# Reading mutations in a minibinder against a YTH domain-containing protein

The surface this binder covers is mostly helical, with a few loop residues, and it mixes charged side chains with alanines and aromatic rings. It belongs to a YTH domain-containing protein from Actinomycetes, and the sequence shown may be just one domain of it.

Target sequence: MAARAARVIVVAHGRTAAVRAAAFPSPDDVLELPPAGDVVKGEGRAGPEERCLGTARWLGVAAVADPGLRDCDLGRWRGRAFAEVAAEEPEGVRAWLSDPGAVPHGGESVAGLIARMGEWLGGLPPGRSLAVTHPAVVRAMLVSALRLPDVAYWRVDVPPLGRVELSGFDGRWNLRLPQWGPLMGASRGSEGIFPDFSAISEGDFEG

The binder is a helical miniprotein of 67 residues.

Starting sequence: MKTEEEILDEEADAAVARAKEAAGGDEELERAIEEMGSNPPESTRQRLIEIAKLPNAREVLKRIMPR

Structure prediction before any mutation:
């Protein structure tokens, strides 16, 4: 049985301390979200890192940890300031910014991440899924889904809480850009034609 | 009164401008700096701010930029 219809909404985790500090994230990177309001709860998957699980809770999503959605392995660069690594290992940083096969930190290459996300997409069940993960994982997922050259990874910009929708059938994936409105379909105070902008926070649509 | 985001955007714009001036007319480096600064992820903007604070910022930028 090769033909399976699937639809997935994928959300990058919220802003973290590493993002603010221009540091490579570490496993204990701290999530910085505004207080959560009432939201419609749902089910989904999340990367196993607390920044993903915390974002899922903030969205009202009951998430199961999924190792396939884990961040790119940044090896010995984890937790280090970008400017420090760039000063000490400039050729390694240059490779990391441009060469999909490079592993200057000893972890996972961009090409390897793209391949992992191809396998993840191929294993999705039919029907609807929701996933909370990392900006790098979303970038790699899009490159894989659209069968782009690996270098397209550096052309994809995913802000905090950025989201995409992919629909798949028989191994083919289409990208669907988000429509205006609440992420989970929850209705907000709009009795008119337009959504209620009073619910929009700094991180919901701009990143 | 400026928001934190507006302050960071202004600092990022200044860091890009400073980095381009430090390129000293190196057109490949200026193009690379411009590309990095024009529509970056939020973390990339902060990266330029932090690199611009280095005493050897031009040399670091020159060595890390793709061709």
């Amino acid at each position: 049985m090769a033909a399976r219809a699937a639809r997935v909404i994928v959300v990058a985790h919220g802003r973290t301390a590493a993002v603010r500090a221009a540091a490579f994230p570490s496993p204990d990177d701290v999530l910085e979200l505004p207080p959560a309001g009432d939201v419609v709860k749902g089910e989904g998957r999340a990367g196993p890192e607390e920044r993903c699980l915390g974002t899922a809770r903030w969205l009202g999503v009951a998430a199961v940890a999924d190792p396939g959605l884990r961040d790119c392995d940044l090896g010995r660069w984890r937790g280090r300031a970008f400017a420090e690594v760039a000063a000490e290992e400039p050729e390694g940083v240059r490779a990391w910014l441009s060469d999909p096969g490079a592993v200057p930190h000893g972890g996972e290459s961009v090409a390897g991440l793209i391949a992992r996300m191809g396998e993840w997409l191929g294993g999705l069940p039919p029907g609807r899924s929701l996933a909370v993960t990392h900006p790098a994982v979303v970038r790699a997922m899009l490159v894989s889904a659209l069968r782009l050259p690996d270098v397209a990874y550096w052309r994809v910009d995913v802000p905090p809480l950025g989201r995409v929708e992919l629909s798949g059938f028989d191994g083919r994936w289409n990208l669907r850009l988000p429509q205006w409105g609440p992420l989970m379909g929850a209705s907000r105070g709009s009795e008119g034609i337009f959504p209620d902008f009073s619910a929009i926070s700094e991180g919901d649509f701009e990143g | 009164m400026k928001t934190e985001e507006e302050i960071l955007d202004e600092e990022a714009d200044a860091a890009v401008a400073r980095a381009k001036e430090a390129a000293g007319g190196d057109e490949e480096l200026e193009r690379a700096i411009e590309e990095m600064g024009s529509n970056p992820p939020e973390s990339t903007r902060q990266r330029l701010i932090e690199i611009a604070k280095l005493p050897n910022a031009r040399e670091v930028l020159k060595r890390i930029m793709p061709r």

All structures and outcomes here are predicted by computation, and none has been checked at the bench. Each mutant is made from, and compared with, the parent sequence, meaning the best design up to that point.

## Q46R

Binder Q46, in helix 3, rests against target A22. Does Q46R do anything to binding at all?

Yes, it is predicted to strengthen it, and this mutant becomes the parent sequence. The arginine lies against target V19 and R20. That packing may outweigh the cost of bringing a positive charge near target R15 and R20.

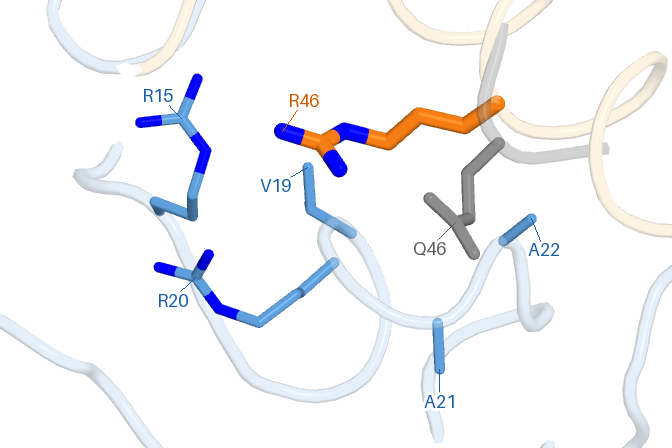
Q46R, with the old side chain in gray, the new one in orange, and target R15, V19, R20, A21 and A22 in blue. Dashes in these pictures mark polar contacts in a single prediction; the text goes by what most predictions agree on, which may be fewer bonds.

## L54Y

Binder L54 sits in a loop and touches target A83. What happens to binding when the binder carries L54Y?

Predicted binding deteriorates sharply, so leucine stays. The mutant cannot be placed reliably on the target, leaving its contacts unknown. One possibility is that the tyrosine ring is too bulky for this spot.

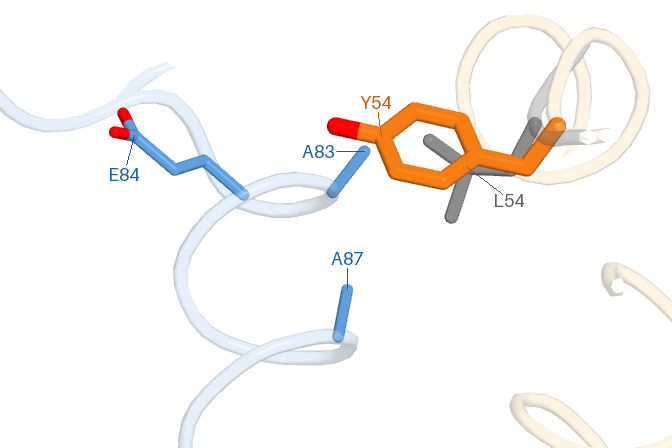
L54Y beside target A83, E84 and A87.

## E50M

Binder E50, in helix 3, only grazes target A21, A22 and A83. If we swap in E50M, does the binder hold onto the target any differently?

Yes, it is predicted to lose much of its hold, and the mutation is dropped. No dependable bound arrangement emerges, and the glutamate's faint contacts do not explain so large a loss.

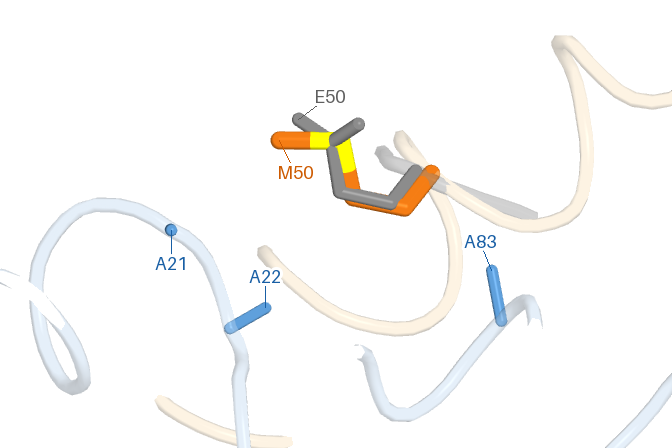
E50M with target A21, A22 and A83.

## P41N

Binder P41, a loop residue, lies against target D157. Would the P41N mutant bind more weakly than the parent sequence, or more strongly?

Much more strongly, by prediction, and P41N is carried forward. The asparagine forms a hydrogen bond with target D157, and neighboring binder E42 gains contact with target V19. The likely reason is that an amide can donate a hydrogen bond to a carboxylate, which proline cannot.

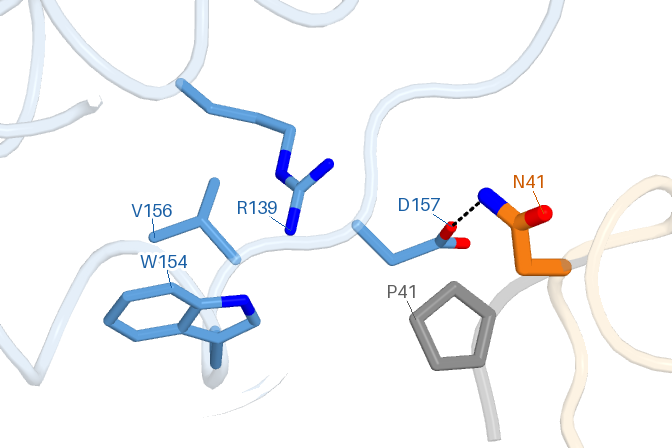
P41N among target R139, W154, V156 and D157.

## I51A

Binder I51, in helix 3, nestles against target F82 and A83. Does I51A have any effect on binding?

Yes, it greatly weakens predicted binding, so isoleucine is retained. The mutant has no trustworthy placement on the target. Alanine's lone methyl group probably leaves a gap where the larger side chain covers nonpolar surface.

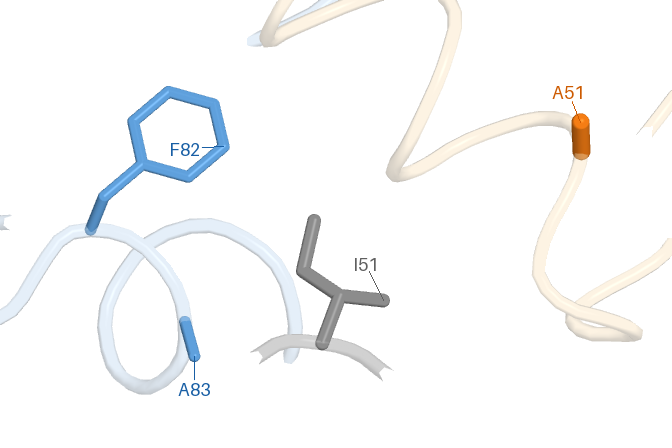
The I51A mutant laid onto the earlier design's pose, with target F82 and A83.

## A32Y and R67E

Binder A32, in helix 2, has no lasting contact with the target, while the binder's terminal R67 just brushes target R94. What happens to binding with A32Y and R67E together?

Binding is predicted to improve, and both mutations join the parent sequence. Y32 lightly touches target L97, and E67 has no consistent partner. Removing a positive charge near target R94 could help, as could the added ring, but neither mutation is tried alone, so the credit cannot be assigned.

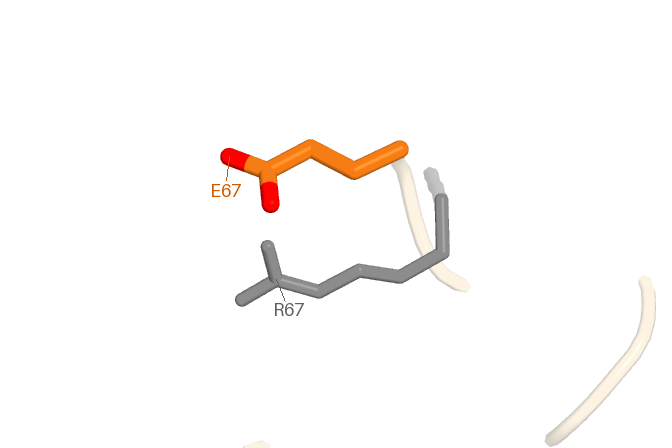
R67E, with no target residue near enough to be drawn.

## R47M

Binder R47, in helix 3, lies against the target's aromatic F82 and W96. With R47M swapped in, does the binder hold on any differently?

Yes, its predicted hold loosens, and arginine stays. Methionine keeps the contact with target F82 but misses W96, while binder P40 picks up target D157. Arginine's long chain and flat, charged tip suit aromatic rings, so losing the tryptophan is a plausible cause.

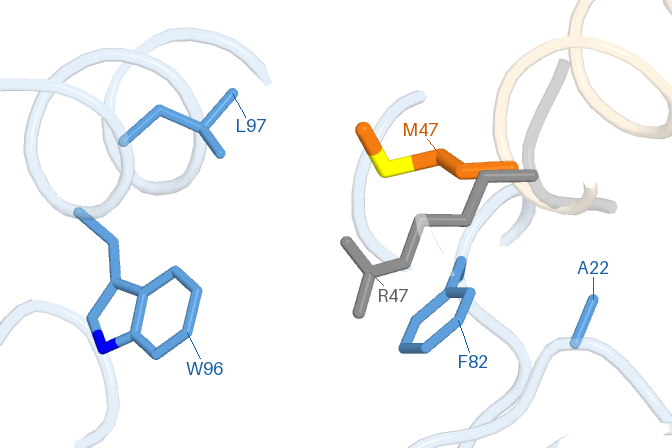
R47M with target A22, F82, W96 and L97.

## E42Y

Binder E42, in helix 3, makes a salt bridge with target R15 and touches V19. Would the E42Y mutant be a weaker or a stronger binder than the parent sequence?

Weaker, the prediction says, so it is set aside. Tyrosine still meets target V19, but the salt bridge is gone, which probably accounts for the decline. Binder R46 also moves away from target R15 and trades its packing against R20 for a hydrogen bond to that residue's backbone.

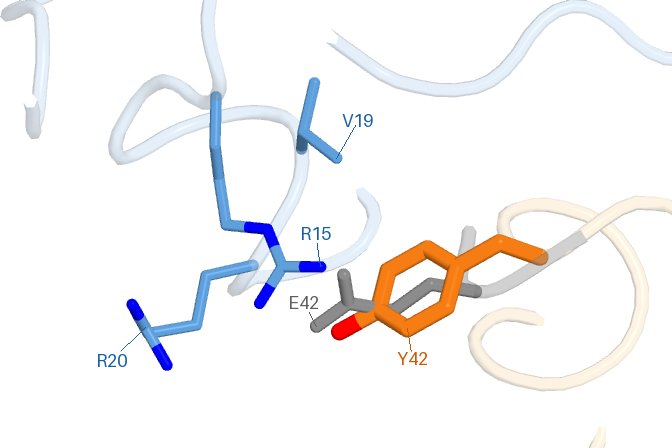
E42Y near target R15, V19 and R20.

## S43L

Binder S43, in helix 3, makes only glancing contact with target V19. What becomes of binding when the binder carries S43L?

Predicted binding stays about level, and the parent sequence is unchanged. Leucine settles against target V19 and A22, and binder I64 gains contact with target A86. The extra nonpolar contact brings no clear benefit, for reasons the contacts do not reveal.

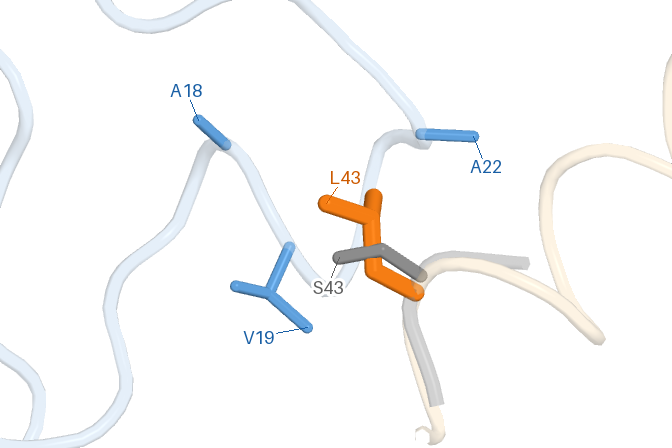
S43L alongside target A18, V19 and A22.

## R63K

Binder R63, in helix 4, touches target P90, forms a salt bridge with E91 and makes a backbone hydrogen bond to R94. If we swap in R63K, does the grip change?

Not really; it is modelled as much the same, and arginine is kept. Lysine retains only the contact with target P90. The two polar links may contribute little overall, perhaps because water competes for them.

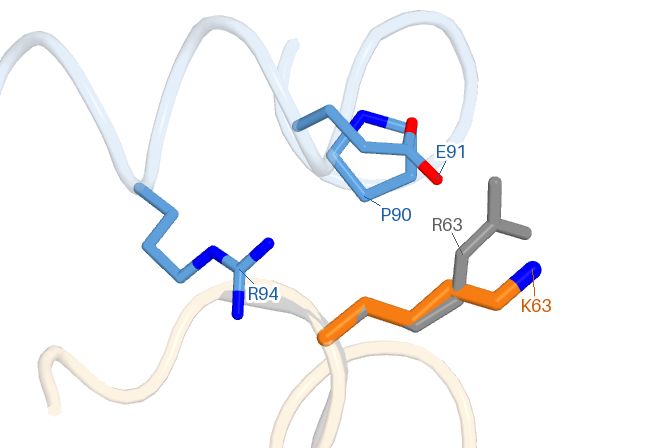
R63K with target P90, E91 and R94.

## R47L

In the parent sequence, binder R47 still spans target F82 and W96. Would the R47L mutant bind less tightly, or more?

Far less tightly, as computed, and it is not kept. Leucine reaches only target F82. Binder I51 and I64 both lose that ring, and binder P66 parts from target S98. The shorter, branched side chain seems to unsettle the surrounding packing, which could explain why it fares worse than methionine.

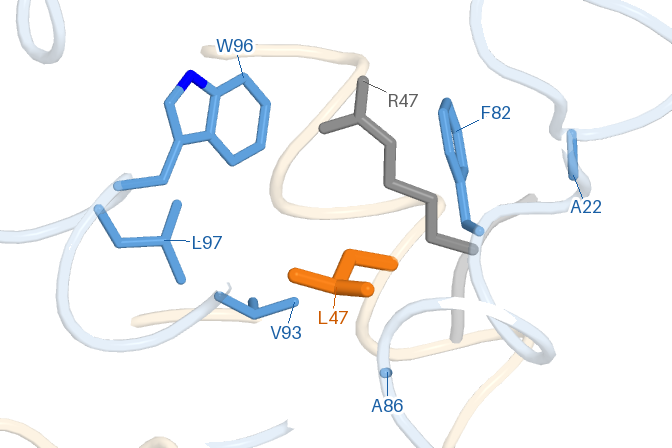
R47L amid target A22, F82, A86, V93, W96 and L97.

## I64M

Binder I64, in helix 4, fits against target F82, P90 and V93. Does I64M do anything to binding at all?

Not really, it is predicted to be about neutral, so isoleucine remains. Methionine meets the same partners, while binder R63 adds packing against target E91 and binder P66 against target L97. This patch apparently accepts either of these similarly sized hydrophobic side chains.

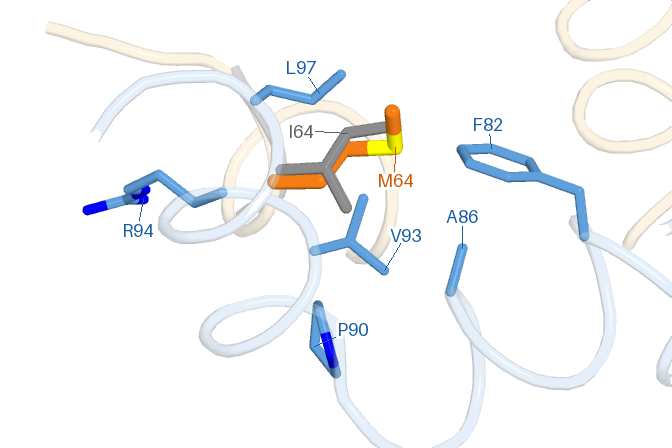
I64M with target F82, A86, P90, V93, R94 and L97.

## R46K and R47L

Binder R46 leans on target R20, close to the like charges of R15 and R20, and binder R47 contacts target F82 and W96. What happens to binding when the binder carries both R46K and R47L?

Computed binding falls steeply, and neither mutation is adopted. K46 remains near target R15, touches A22 and forms a hydrogen bond to the backbone of V19. L47 keeps only target F82. Binder I51 exchanges target F82 and A83 for A86, and binder I64 loses F82, while binder P40 and S43 gain target D157 and F82, respectively.

R47L alone causes a large predicted loss, so it may be enough to explain this one. The effect of R46K itself remains unknown.

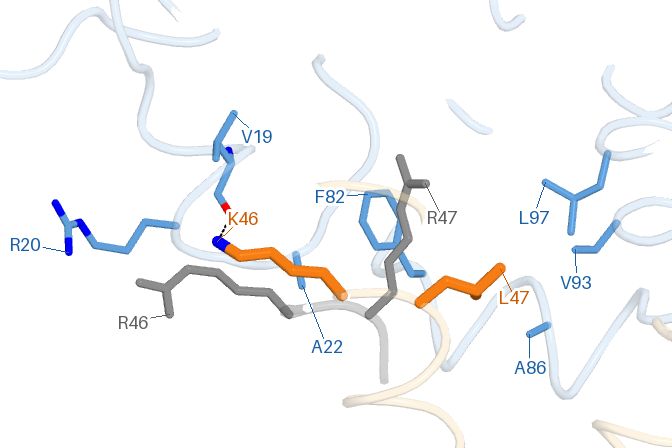
R46K and R47L with target V19, R20, A22, F82, A86, V93 and L97.

## E42K

Binder E42 pairs its negative charge with target R15 and rests on V19. If we swap in E42K, does the binder hold the target any differently?

Yes, it is expected to hold less well, and glutamate stays. Lysine gives up both contacts and merely skims target D204. Tyrosine and lysine each forfeit the salt bridge, which suggests that this position benefits from a negative charge facing target R15.

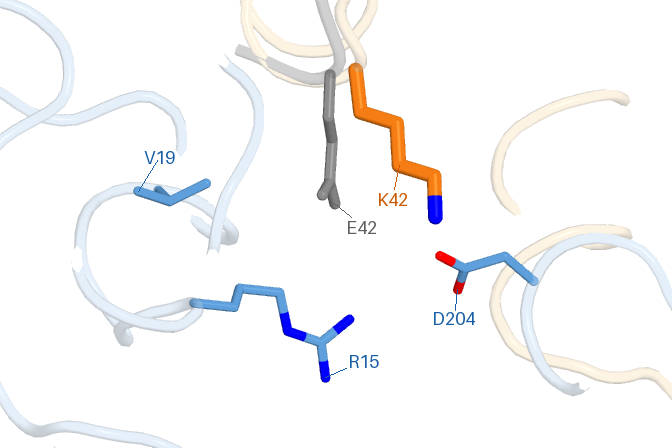
E42K with target R15, V19 and D204.

## I51F and L54V

Binder I51 sits against target F82 and A83, while binder L54 now only brushes target A83 and A87. Would a mutant with I51F and L54V bind more weakly than the parent sequence, or more strongly?

Far more weakly, according to the prediction, so both are discarded. No convincing complex emerges. Phenylalanine may crowd target F82, or valine may suit the binder's loop poorly, but the two effects cannot be separated.

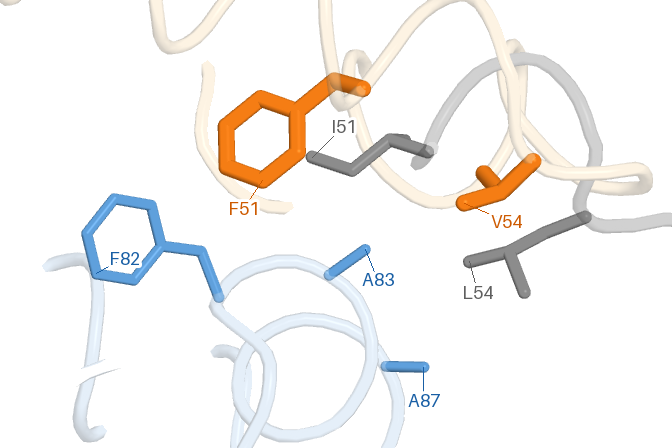
I51F and L54V beside target F82, A83 and A87.

## The resulting design

The best design overall carries A32Y, P41N, Q46R and R67E. It is predicted to bind far better than the starting sequence, and its interface is modelled with confidence.

Final sequence: MKTEEEILDEEADAAVARAKEAAGGDEELERYIEEMGSNPNESTRRRLIEIAKLPNAREVLKRIMPE

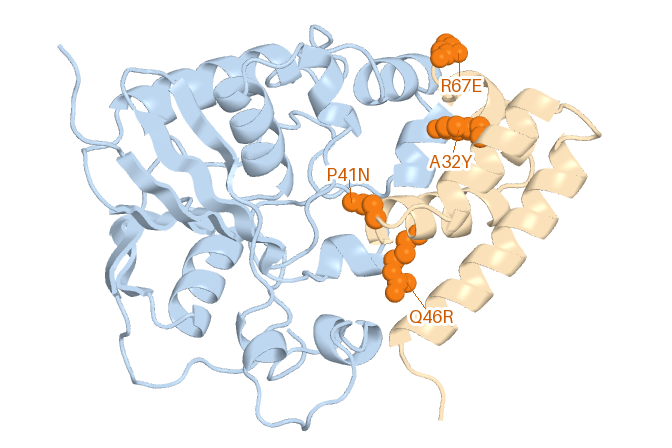
The whole final complex, with the target in pale blue, the binder in pale orange and the side chains that differ from the start as orange spheres.

## What does this target want from a binder?

Around the target's charged residues, the predictions favor a hydrogen-bonding asparagine at binder position 41, facing target D157, and a glutamate at 42, facing target R15. They prefer arginine to glutamine at 46, where it lies against target R20 despite the like charge.

Around target F82, they favor arginine at binder position 47, which also reaches target W96, isoleucine at 51, and a medium-sized hydrophobic residue such as isoleucine or methionine at 64. Binder V60 covers target A86 and A87, and backbone hydrogen bonds link binder K62, R63 and M65 to target R94. Binder Y32 and E67 are supported only as a pair, while leucine at 43 and lysine at 63 are tolerated without clear gain.

The predictions argue against putting methionine or leucine at binder position 47, tyrosine or lysine at 42, or alanine at 51, and against combining I51F with L54V. They also disfavor L54Y and E50M, a reminder that a residue with little target contact is not necessarily free to change.